Q: The target is phytanoyl-CoA dioxygenase, with this sequence: MRLNQGQVDDYRSNGFLLLESLLDQREVESLRAAFERDSMIPGPQVVTEEGGTEVRAVYSSHQRQPEYARLIRDPRILRPVQQLLSSDVYIYQFKINAKSAFGGDKWAWHQDYLAWRLADGLPAPRQINVGVFLDDVTEFNGPVIFVPGSHRNGLVREGREDSAKSDQHLDPDDISLPPRQLAQLVSRHGMSSPKGPAGSLVLFSPEIVHGSAPNMSPFTRRLLIATYNDAANLPQPSGQARPAHVVCRDTEPLLALDMPFSENLDALTA

The starting minibinder has this sequence: DEEERAIAREFAKRQRELLQAIQDKEPGVEERINAFVEEVEDAAEELDSEFLARHAEVASLVFQAAANKHGVPLRIRRRN

Predicted starting complex, target first:
């Protein structure tokens, strides 16, 4: 599957692209079931909400759950990513952000590549984030908010050196944009919050400014984010490398499946 | 196409070897890197491949980052 020229142009201009309802209901249910199983596995890959036990994020689920291991190779996803980057790719980071009903906390305004450059020594922003909606995303359950076109000006700040102190995961608040800089960007570019049913995908630039509000609604918002990296764009950390669940060590280029990821799932459950 | 991807995978293996050579401060690494980059650029030109041209560009950035990290002098010559 390939993106048409209009989709390519939209991605490059805005820094994100919504692919509404790419996955069907059966596919979504299999990914939800995989999340439920994976979120129960104890370990440093699980991040909880501050002051509580609610899961906030789970890392590297693609290394434990066969549904996710296949999903990252689905031709409807991998081939567009390879097309947009004109390169082979591998998974740099895989996480599922669970924004729980009635209190799932915000994610501060940031650009992902700032964190990866500072903490991992990533030489270039040669990546694409693929967000998969595991739940319906509305204006009420804390959707991601993008500043369209903000990726075209590169990094808006040089970063803070002490943001690399945690070896569990990079805290977006340590790399967040100052309010004045955010306000200036928003005044020029506006804000856009892609929404849609579960099974929708959003592709977005590593340099797009984004964040999300807390989820005050009774509806969970689980967002799977697979970060693909150009296979030649290997990180060169100046200090201690971040944990393998945060920065994946398998850098072999991915090969697309011949069929949607769900075809192979039937074989596993038999 | 499959030929371009096969070439790129072989080049990726060699890129990893050269990154290790930078880390180990092996003698002659600058010459080996420039020969490698030239080889990738030659293949990109022969096949009229943006895919391979992109590989040369990104690999060069990574080599420079690795050389800077390890204090290894490196000047990469790029084809326009």
């Amino acid at each position: 599957m390939r993106l048409n020229q209009g989709q390519v142009d939209d991605y490059r201009s805005n820094g994100f692209l919504l692919l509404e309802s790419l996955l069907d209901q059966r596919e979504v249910e299999s990914l939800r079931a995989a999340f439920e199983r994976d979120s129960m596995i104890p370990g440093p890959q699980v991040v909880t909400e501050e002051g509580g036990t609610e899961v906030r994020a789970v890392y590297s689920s693609h290394q434990r759950q066969p549904e996710y291991a296949r999903l990252i190779r689905d031709p409807r996803i991998l081939r567009p990513v390879q097309q947009l980057l004109s390169s082979d790719v591998y998974i740099y980071q895989f996480k599922i952000n669970a924004k729980s009903a009635f209190g799932g906390d915000k994610w501060a305004w940031h650009q992902d590549y700032l964190a990866w450059r500072l903490a991992d020594g990533l030489p270039a922003p040669r990546q694409i984030n693929v967000g998969v909606f595991l739940d319906d995303v509305t204006e009420f359950n804390g959707p991601v908010i993008f500043v369209p076109g903000s990726h075209r000006n590169g990094l808006v700040r040089e970063g803070r050196e002490d943001s690399a102190k945690s070896d569990q995961h990079l805290d977006p608040d340590d790399i967040s944009l100052p309010p004045r800089q955010l306000a200036q960007l928003v005044s020029r570019h506006g804000m856009s919050s892609p929404k849609g049913p579960a099974g929708s995908l959003v592709l977005f630039s590593p340099e797009i400014v984004h964040g999300s509000a807390p989820n005050m609604s009774p509806f969970t918002r689980r967002l799977l984010i697979a970060t693909y990296n150009d296979a030649a764009n290997l990180p060169q950390p100046s200090g201690q490398a971040r944990p393998a669940h945060v920065v994946c060590r398998d850098t072999e280029p991915l090969l697309a499946l011949d069929m949607p990821f769900s075809e192979n799932l039937d074989a596993l459950t038999a | 196409d499959e030929e371009e991807r096969a070439i790129a995978r072989e080049f990726a293996k060699r890129q990893r070897e050269l990154l290790q050579a930078i880390q180990d401060k092996e003698p002659g690494v600058e010459e080996r890197i420039n020969a490698f980059v030239e080889e990738v650029e030659d293949a990109a030109e022969e096949l009229d491949s943006e895919f391979l041209a992109r590989h040369a560009e990104v690999a060069s950035l990574v080599f420079q980052a690795a050389a800077n990290k390890h204090g290894v002098p490196l000047r990469i010559r790029r084809r326009n």

A: The structures discussed here are computed rather than measured, so every effect on binding is a prediction.

Q: Is V62T in the binder tolerated without loss of affinity?

A: Yes, and predicted affinity even improves greatly. Val62, on the binder's third helix, rests against the target's Pro123, Asn233 and Gln236. Threonine keeps Pro123, trades the other two for the target's Leu234, and hydrogen bonds to the target backbone at Ala232. The gain probably comes from adding a hydroxyl with little change in size, even though binder Arg16 loses a hydrogen bond to target Thr251. This design becomes the running best.

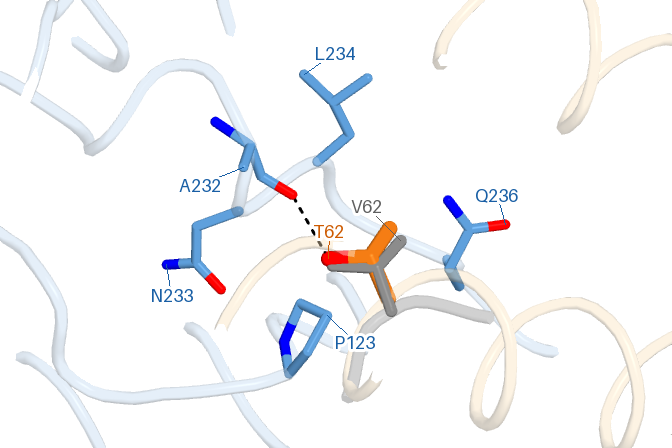
V62T is shown with the old side chain in gray, the new one in orange, and target residues Pro123, Ala232, Asn233, Leu234 and Gln236 in blue. Throughout, dashed lines are the polar contacts of just the one model drawn; the discussion ignores those that don't recur across predictions.

Q: Which direction does affinity move with R54M+K69F?

A: Sharply downward, in the prediction. On the third helix, binder Arg54 lies against target Arg126, while binder Lys69 touches target Gln236 and Pro237 and hydrogen bonds to the latter's backbone. The variant has no reliable bound structure, so its contacts are unknown. Phenylalanine cannot donate that hydrogen bond, but either substitution could be responsible, and both are dropped.

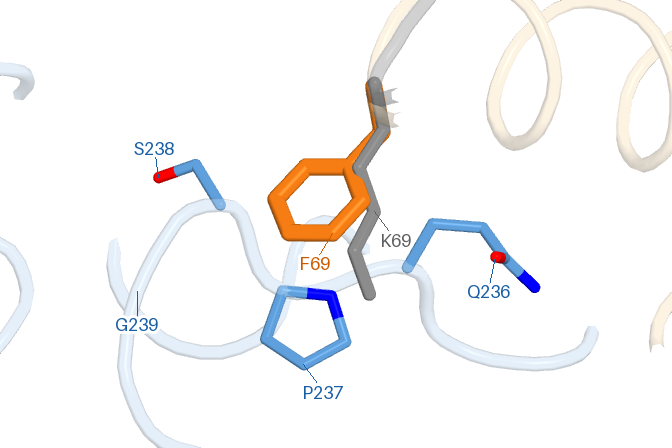
K69F is laid onto the earlier design's pose, beside target Gln236, Pro237, Ser238 and Gly239.

Q: Give a verdict on R54L: tighter, looser, or the same binding?

A: Much looser, as modelled. Leucine removes a positive charge close to target Arg126, still touches that residue, and adds target Ser86. That sounds favorable, but binder Glu50 loses its contact with Ser86, and binder His55 loses target Ala232. The long, charged side chain may help seat this stretch of helix despite the nearby like charge. The running best keeps Arg54.

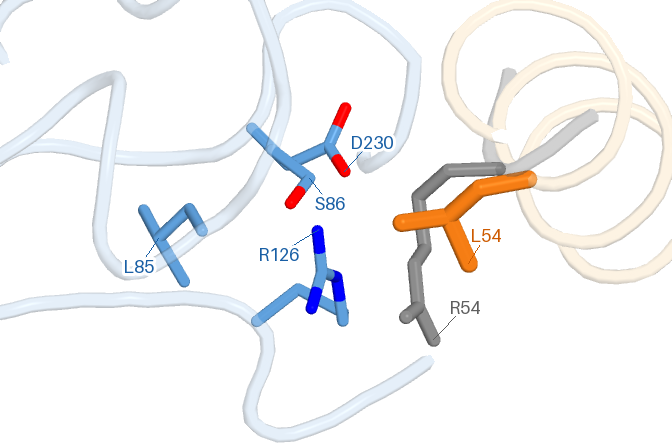
R54L appears with target Leu85, Ser86, Arg126 and Asp230.

Q: What is the expected outcome of R9L+A59L relative to the running best?

A: Binding is likely impaired. On the binder's first helix, Arg9 reaches target Pro253 and Leu255, whereas leucine reaches only Pro253. On the third helix, Leu59 presses against target Ala232, which alanine only grazed. Binder Glu50 and His55 again lose their contacts. Shorter reach at 9 or crowding at 59 could explain the decline, and neither substitution is kept.

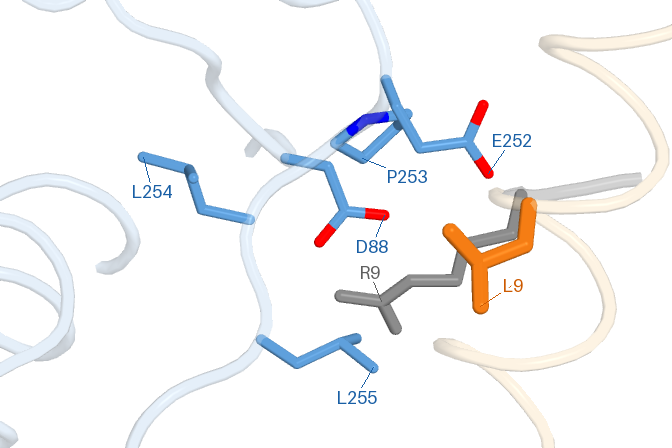
R9L is shown near target Asp88, Glu252, Pro253 and Leu255.

Q: Can the binder take Q23K+F51W without losing affinity?

A: Yes, and computed affinity improves. Position 23, on the first helix, has no consistent target contact as glutamine or lysine. On the third helix, Phe51 lies across target Ser86, Ser87 and Asp88, and the larger tryptophan covers that loop while also reaching target Gln82. The broader ring is the more plausible contributor, though it is not tested alone. Both substitutions join V62T in the running best.

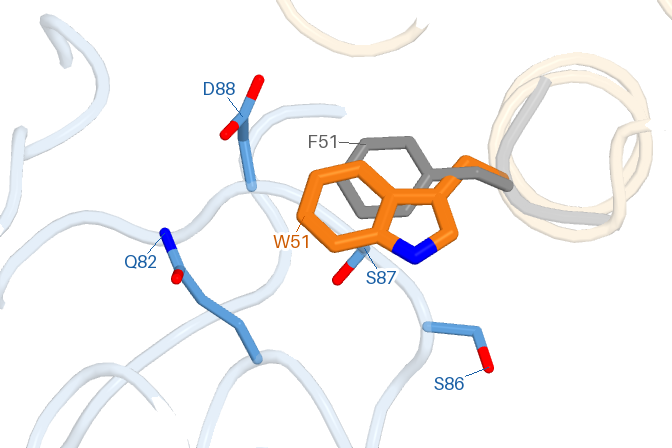
F51W is shown with target Gln82, Ser86, Ser87 and Asp88.

Q: Which way does affinity go with A12R+R54K?

A: Upward, by prediction. Ala12 on the binder's first helix has no lasting contact, but arginine extends to target Asp88, Ala231 and Pro253 and forms a salt bridge with Asp88. Binder Lys54 sits against target Arg126 much as arginine did.

Elsewhere, binder Arg16 gains a hydrogen bond to the backbone of target Thr251 and gives up its salt bridge with target Glu252. Binder Leu19 and His55 lose target Leu234 and Ala232, respectively. The new charge pair may outweigh those losses, but the two substitutions cannot be credited separately. Both are carried forward.

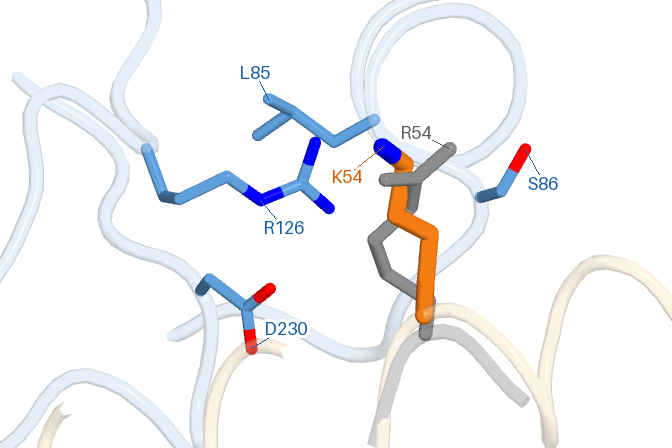
R54K appears beside target Leu85, Ser86, Arg126 and Asp230.

Q: Is binding tighter, looser or the same with K54G+L61V?

A: It is predicted to be far looser. Glycine at binder position 54 gives up the contact with target Arg126. Farther along the same helix, Val61 settles against target Pro123, where leucine only brushed Pro123 and Ala124. Losing the lysine, together with glycine's tendency to destabilize helices, is a reasonable explanation, although valine also suits helices less well than leucine. The running best is unchanged.

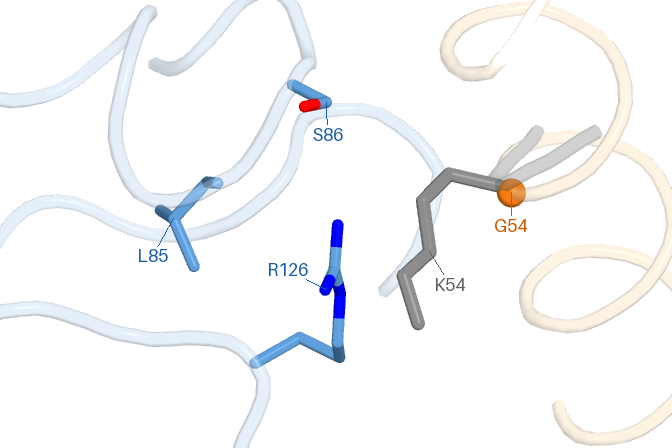
K54G is shown with target Leu85, Ser86 and Arg126.

Q: Report the expected outcome of V58F against the running best.

A: Binding is likely to be severely impaired. Val58, in the middle of the binder's third helix, nestles among target Arg126, Asp230, Ala232 and Asn233. With phenylalanine, the binder cannot be placed on the target with confidence. The ring is presumably too large for that space, so valine stays.

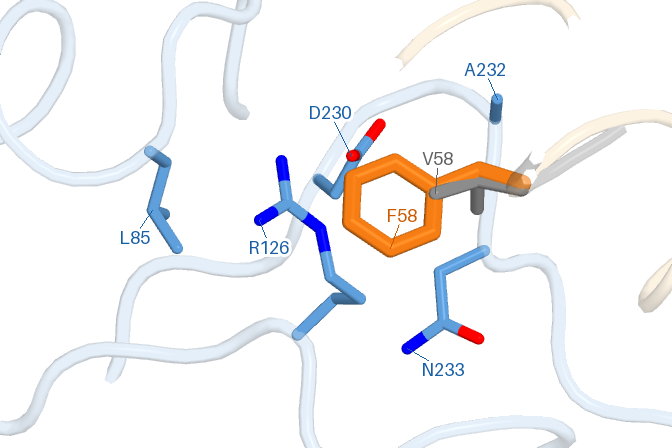
V58F is superimposed on the earlier design's pose, among target Arg126, Asp230, Ala232 and Asn233.

Q: Is R9L+K54A tolerated?

A: No, a great deal of predicted affinity is lost. In the running best, binder Arg9 no longer holds a steady contact, and leucine makes none either. Binder Ala54 only skims target Ser86 and Arg126. Since alanine favors helices, this suggests that position 54 supplies more than helix stability, although R9L may share the blame. Neither is kept.

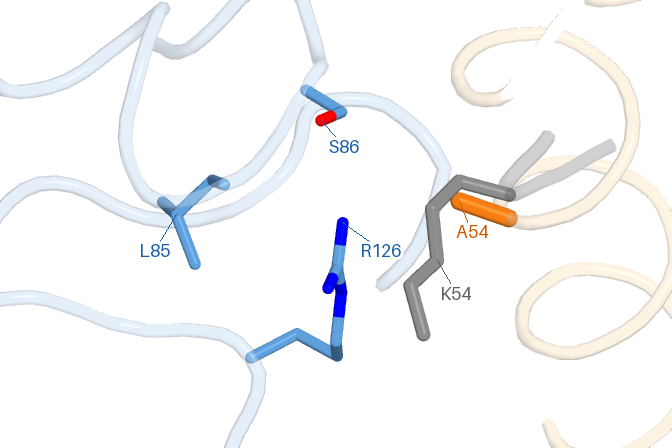
K54A appears next to target Leu85, Ser86 and Arg126.

Q: Where does affinity move with V58L?

A: Steeply downward, as computed. No dependable bound arrangement emerges to compare with valine's fit against target Arg126, Asp230, Ala232 and Asn233. Leucine is also hydrophobic, but it is a carbon larger and branches farther from the backbone, so the site seems to select for size and shape. The binder retains Val58.

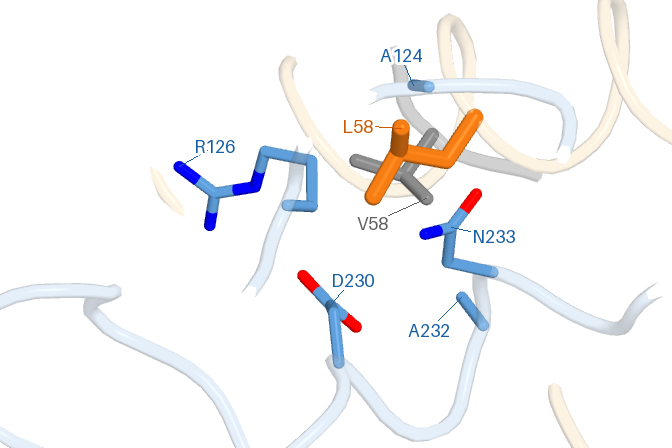
V58L is shown among target Ala124, Arg126, Asp230, Ala232 and Asn233.

Q: What is the verdict on E50Q+A66H: tighter, looser or the same?

A: Much looser, in the prediction. Both positions are on the binder's third helix. Glu50 hydrogen bonds to target Ser86, while glutamine touches it without that bond. His66 keeps alanine's contact with target Gln236 and adds a hydrogen bond to it, and binder Arg5 gains a salt bridge with target Asp88. The charged glutamate may be the better partner for the serine, but these contacts do not explain so large a drop. The pair is discarded.

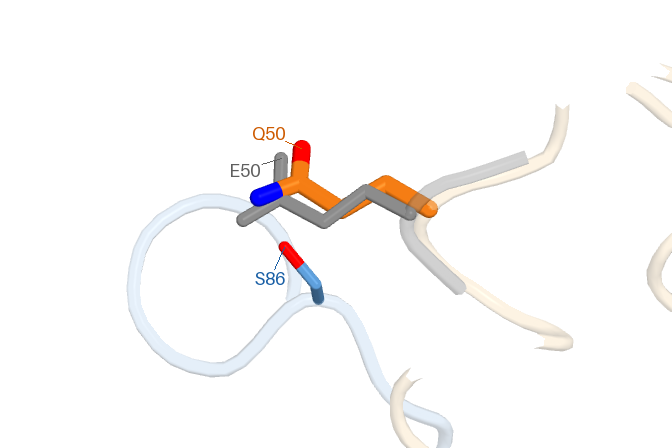
E50Q is shown beside target Ser86.

Q: How is K69Y expected to compare with the running best?

A: Binding is likely to be much weaker. Binder Lys69 runs along target Gln236 and Pro237 and hydrogen bonds to the Pro237 backbone, while the tyrosine variant's placement is too uncertain to read. Both designs with an aromatic residue here fare poorly, which suggests that a flexible chain ending in an amine suits this target loop. Lysine stays.

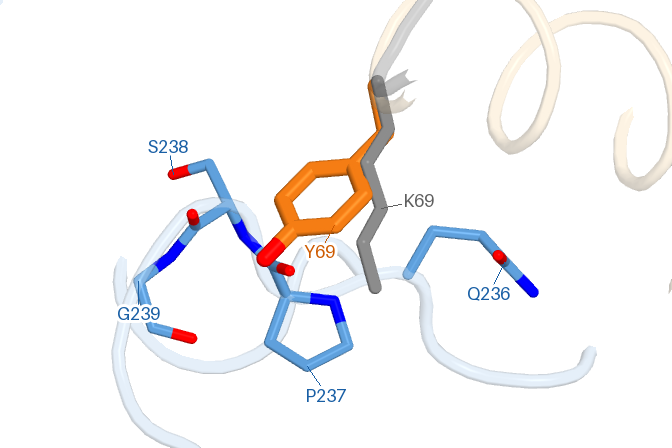
K69Y is laid onto the earlier design's pose, near target Gln236, Pro237, Ser238 and Gly239.

Q: Is R5Q tolerated without a cost in affinity?

A: Yes, with modelled affinity about unchanged. Arg5, early in the binder's first helix, forms a salt bridge with target Asp88 in the starting design. In the running best, binder Arg12 pairs with Asp88, and neither arginine nor glutamine at position 5 has a persistent contact, so there is probably little to lose. The substitution is not carried forward.

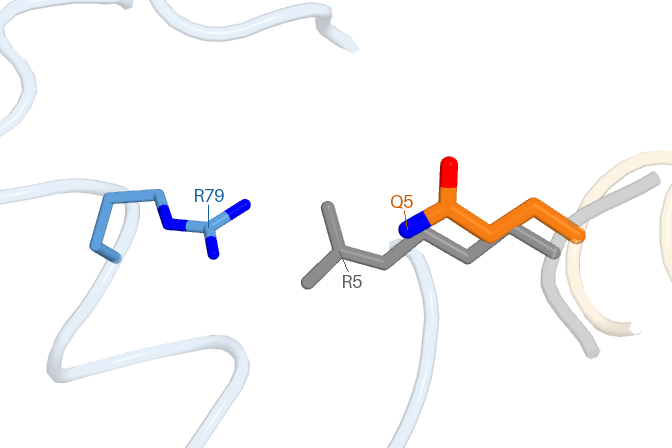
R5Q appears with target Arg79.

Q: In which direction does R16K+V58G take affinity?

A: Far downward, by prediction. On the first helix, binder Lys16 keeps a hydrogen bond to target Thr251, loses the one to its backbone, and touches target Leu234. Binder Gly58 hardly reaches target Ala232 and loses valine's other partners. Binder Lys54 also stops resting on target Arg126, while binder Arg12 gains a salt bridge with target Glu252. Emptying the valine's site is a likely cause, though R16K cannot be excluded. Both are dropped.

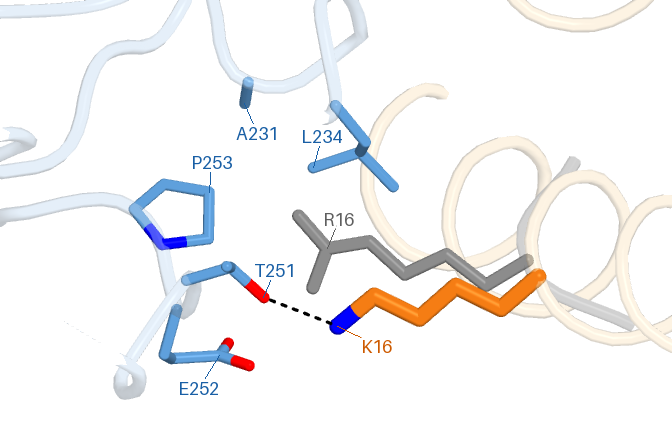
R16K is shown with target Ala231, Leu234, Thr251, Glu252 and Pro253.

Q: Tighter, looser or the same with R12K+T62K?

A: Far looser, as predicted. This design replaces binder Arg12, which pairs with target Asp88, and binder Thr62, which bonds to the backbone of target Ala232. It yields no trustworthy bound structure. Lysine preserves the charge at 12 but may be too long for a site that accepts valine and threonine at 62. The effects are not separated, and neither substitution is kept.

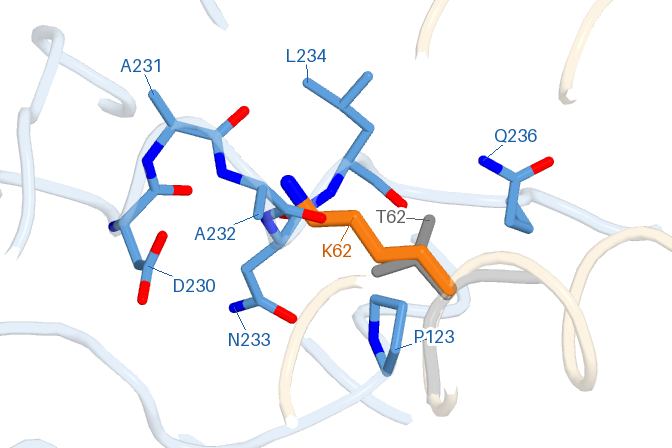
T62K is overlaid on the earlier design's pose, near target Pro123, Ala232, Asn233, Leu234 and Gln236.

Q: Which design is best overall?

A: The one carrying A12R+Q23K+F51W+R54K+V62T. It is predicted to bind far better than the start, with a confidently modelled interface. Its sequence is: DEEERAIAREFRKRQRELLQAIKDKEPGVEERINAFVEEVEDAAEELDSEWLAKHAEVASLTFQAAANKHGVPLRIRRRN

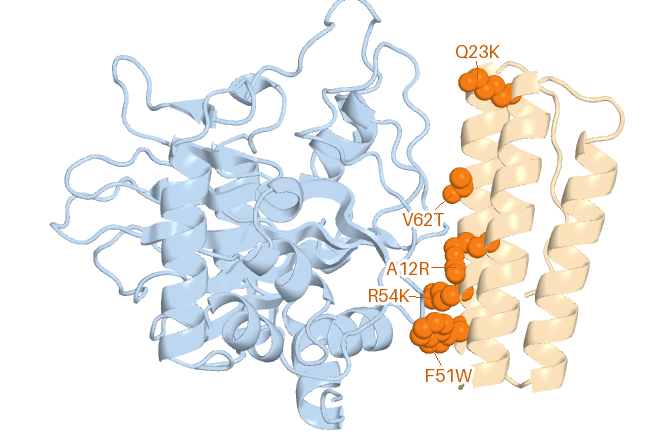
The whole final complex is shown with the target in pale blue, the binder in pale orange, and side chains that differ from the start as orange spheres.

Q: What does this target want from a binder?

A: The predictions favor compact, branched side chains at the center of the binder's third helix: valine at 58, between target Arg126 and Ala232, and threonine at 62, bonding to the Ala232 backbone. V62T is the only gain traced to a single substitution.

On one side, the favored design places Glu50 and Trp51 against the target loop from Ser86 to Asp88, with a long, positive residue at 54 despite target Arg126 nearby. On the other, binder Ala65 and Ala66 lie against target Gln236, and Lys69 bonds to the backbone of target Pro237. The first helix adds polar links, from Arg12 to target Asp88, Gln15 to the backbone of target Ala232, and Arg16 to target Thr251.

The predictions argue against larger residues at 58, leucine at 54 and tyrosine at 69. Less certainly, because they come in pairs, they also disfavor glycine at 58, other uncharged residues at 54, phenylalanine at 69, lysine at 62, R9L+A59L and E50Q+A66H.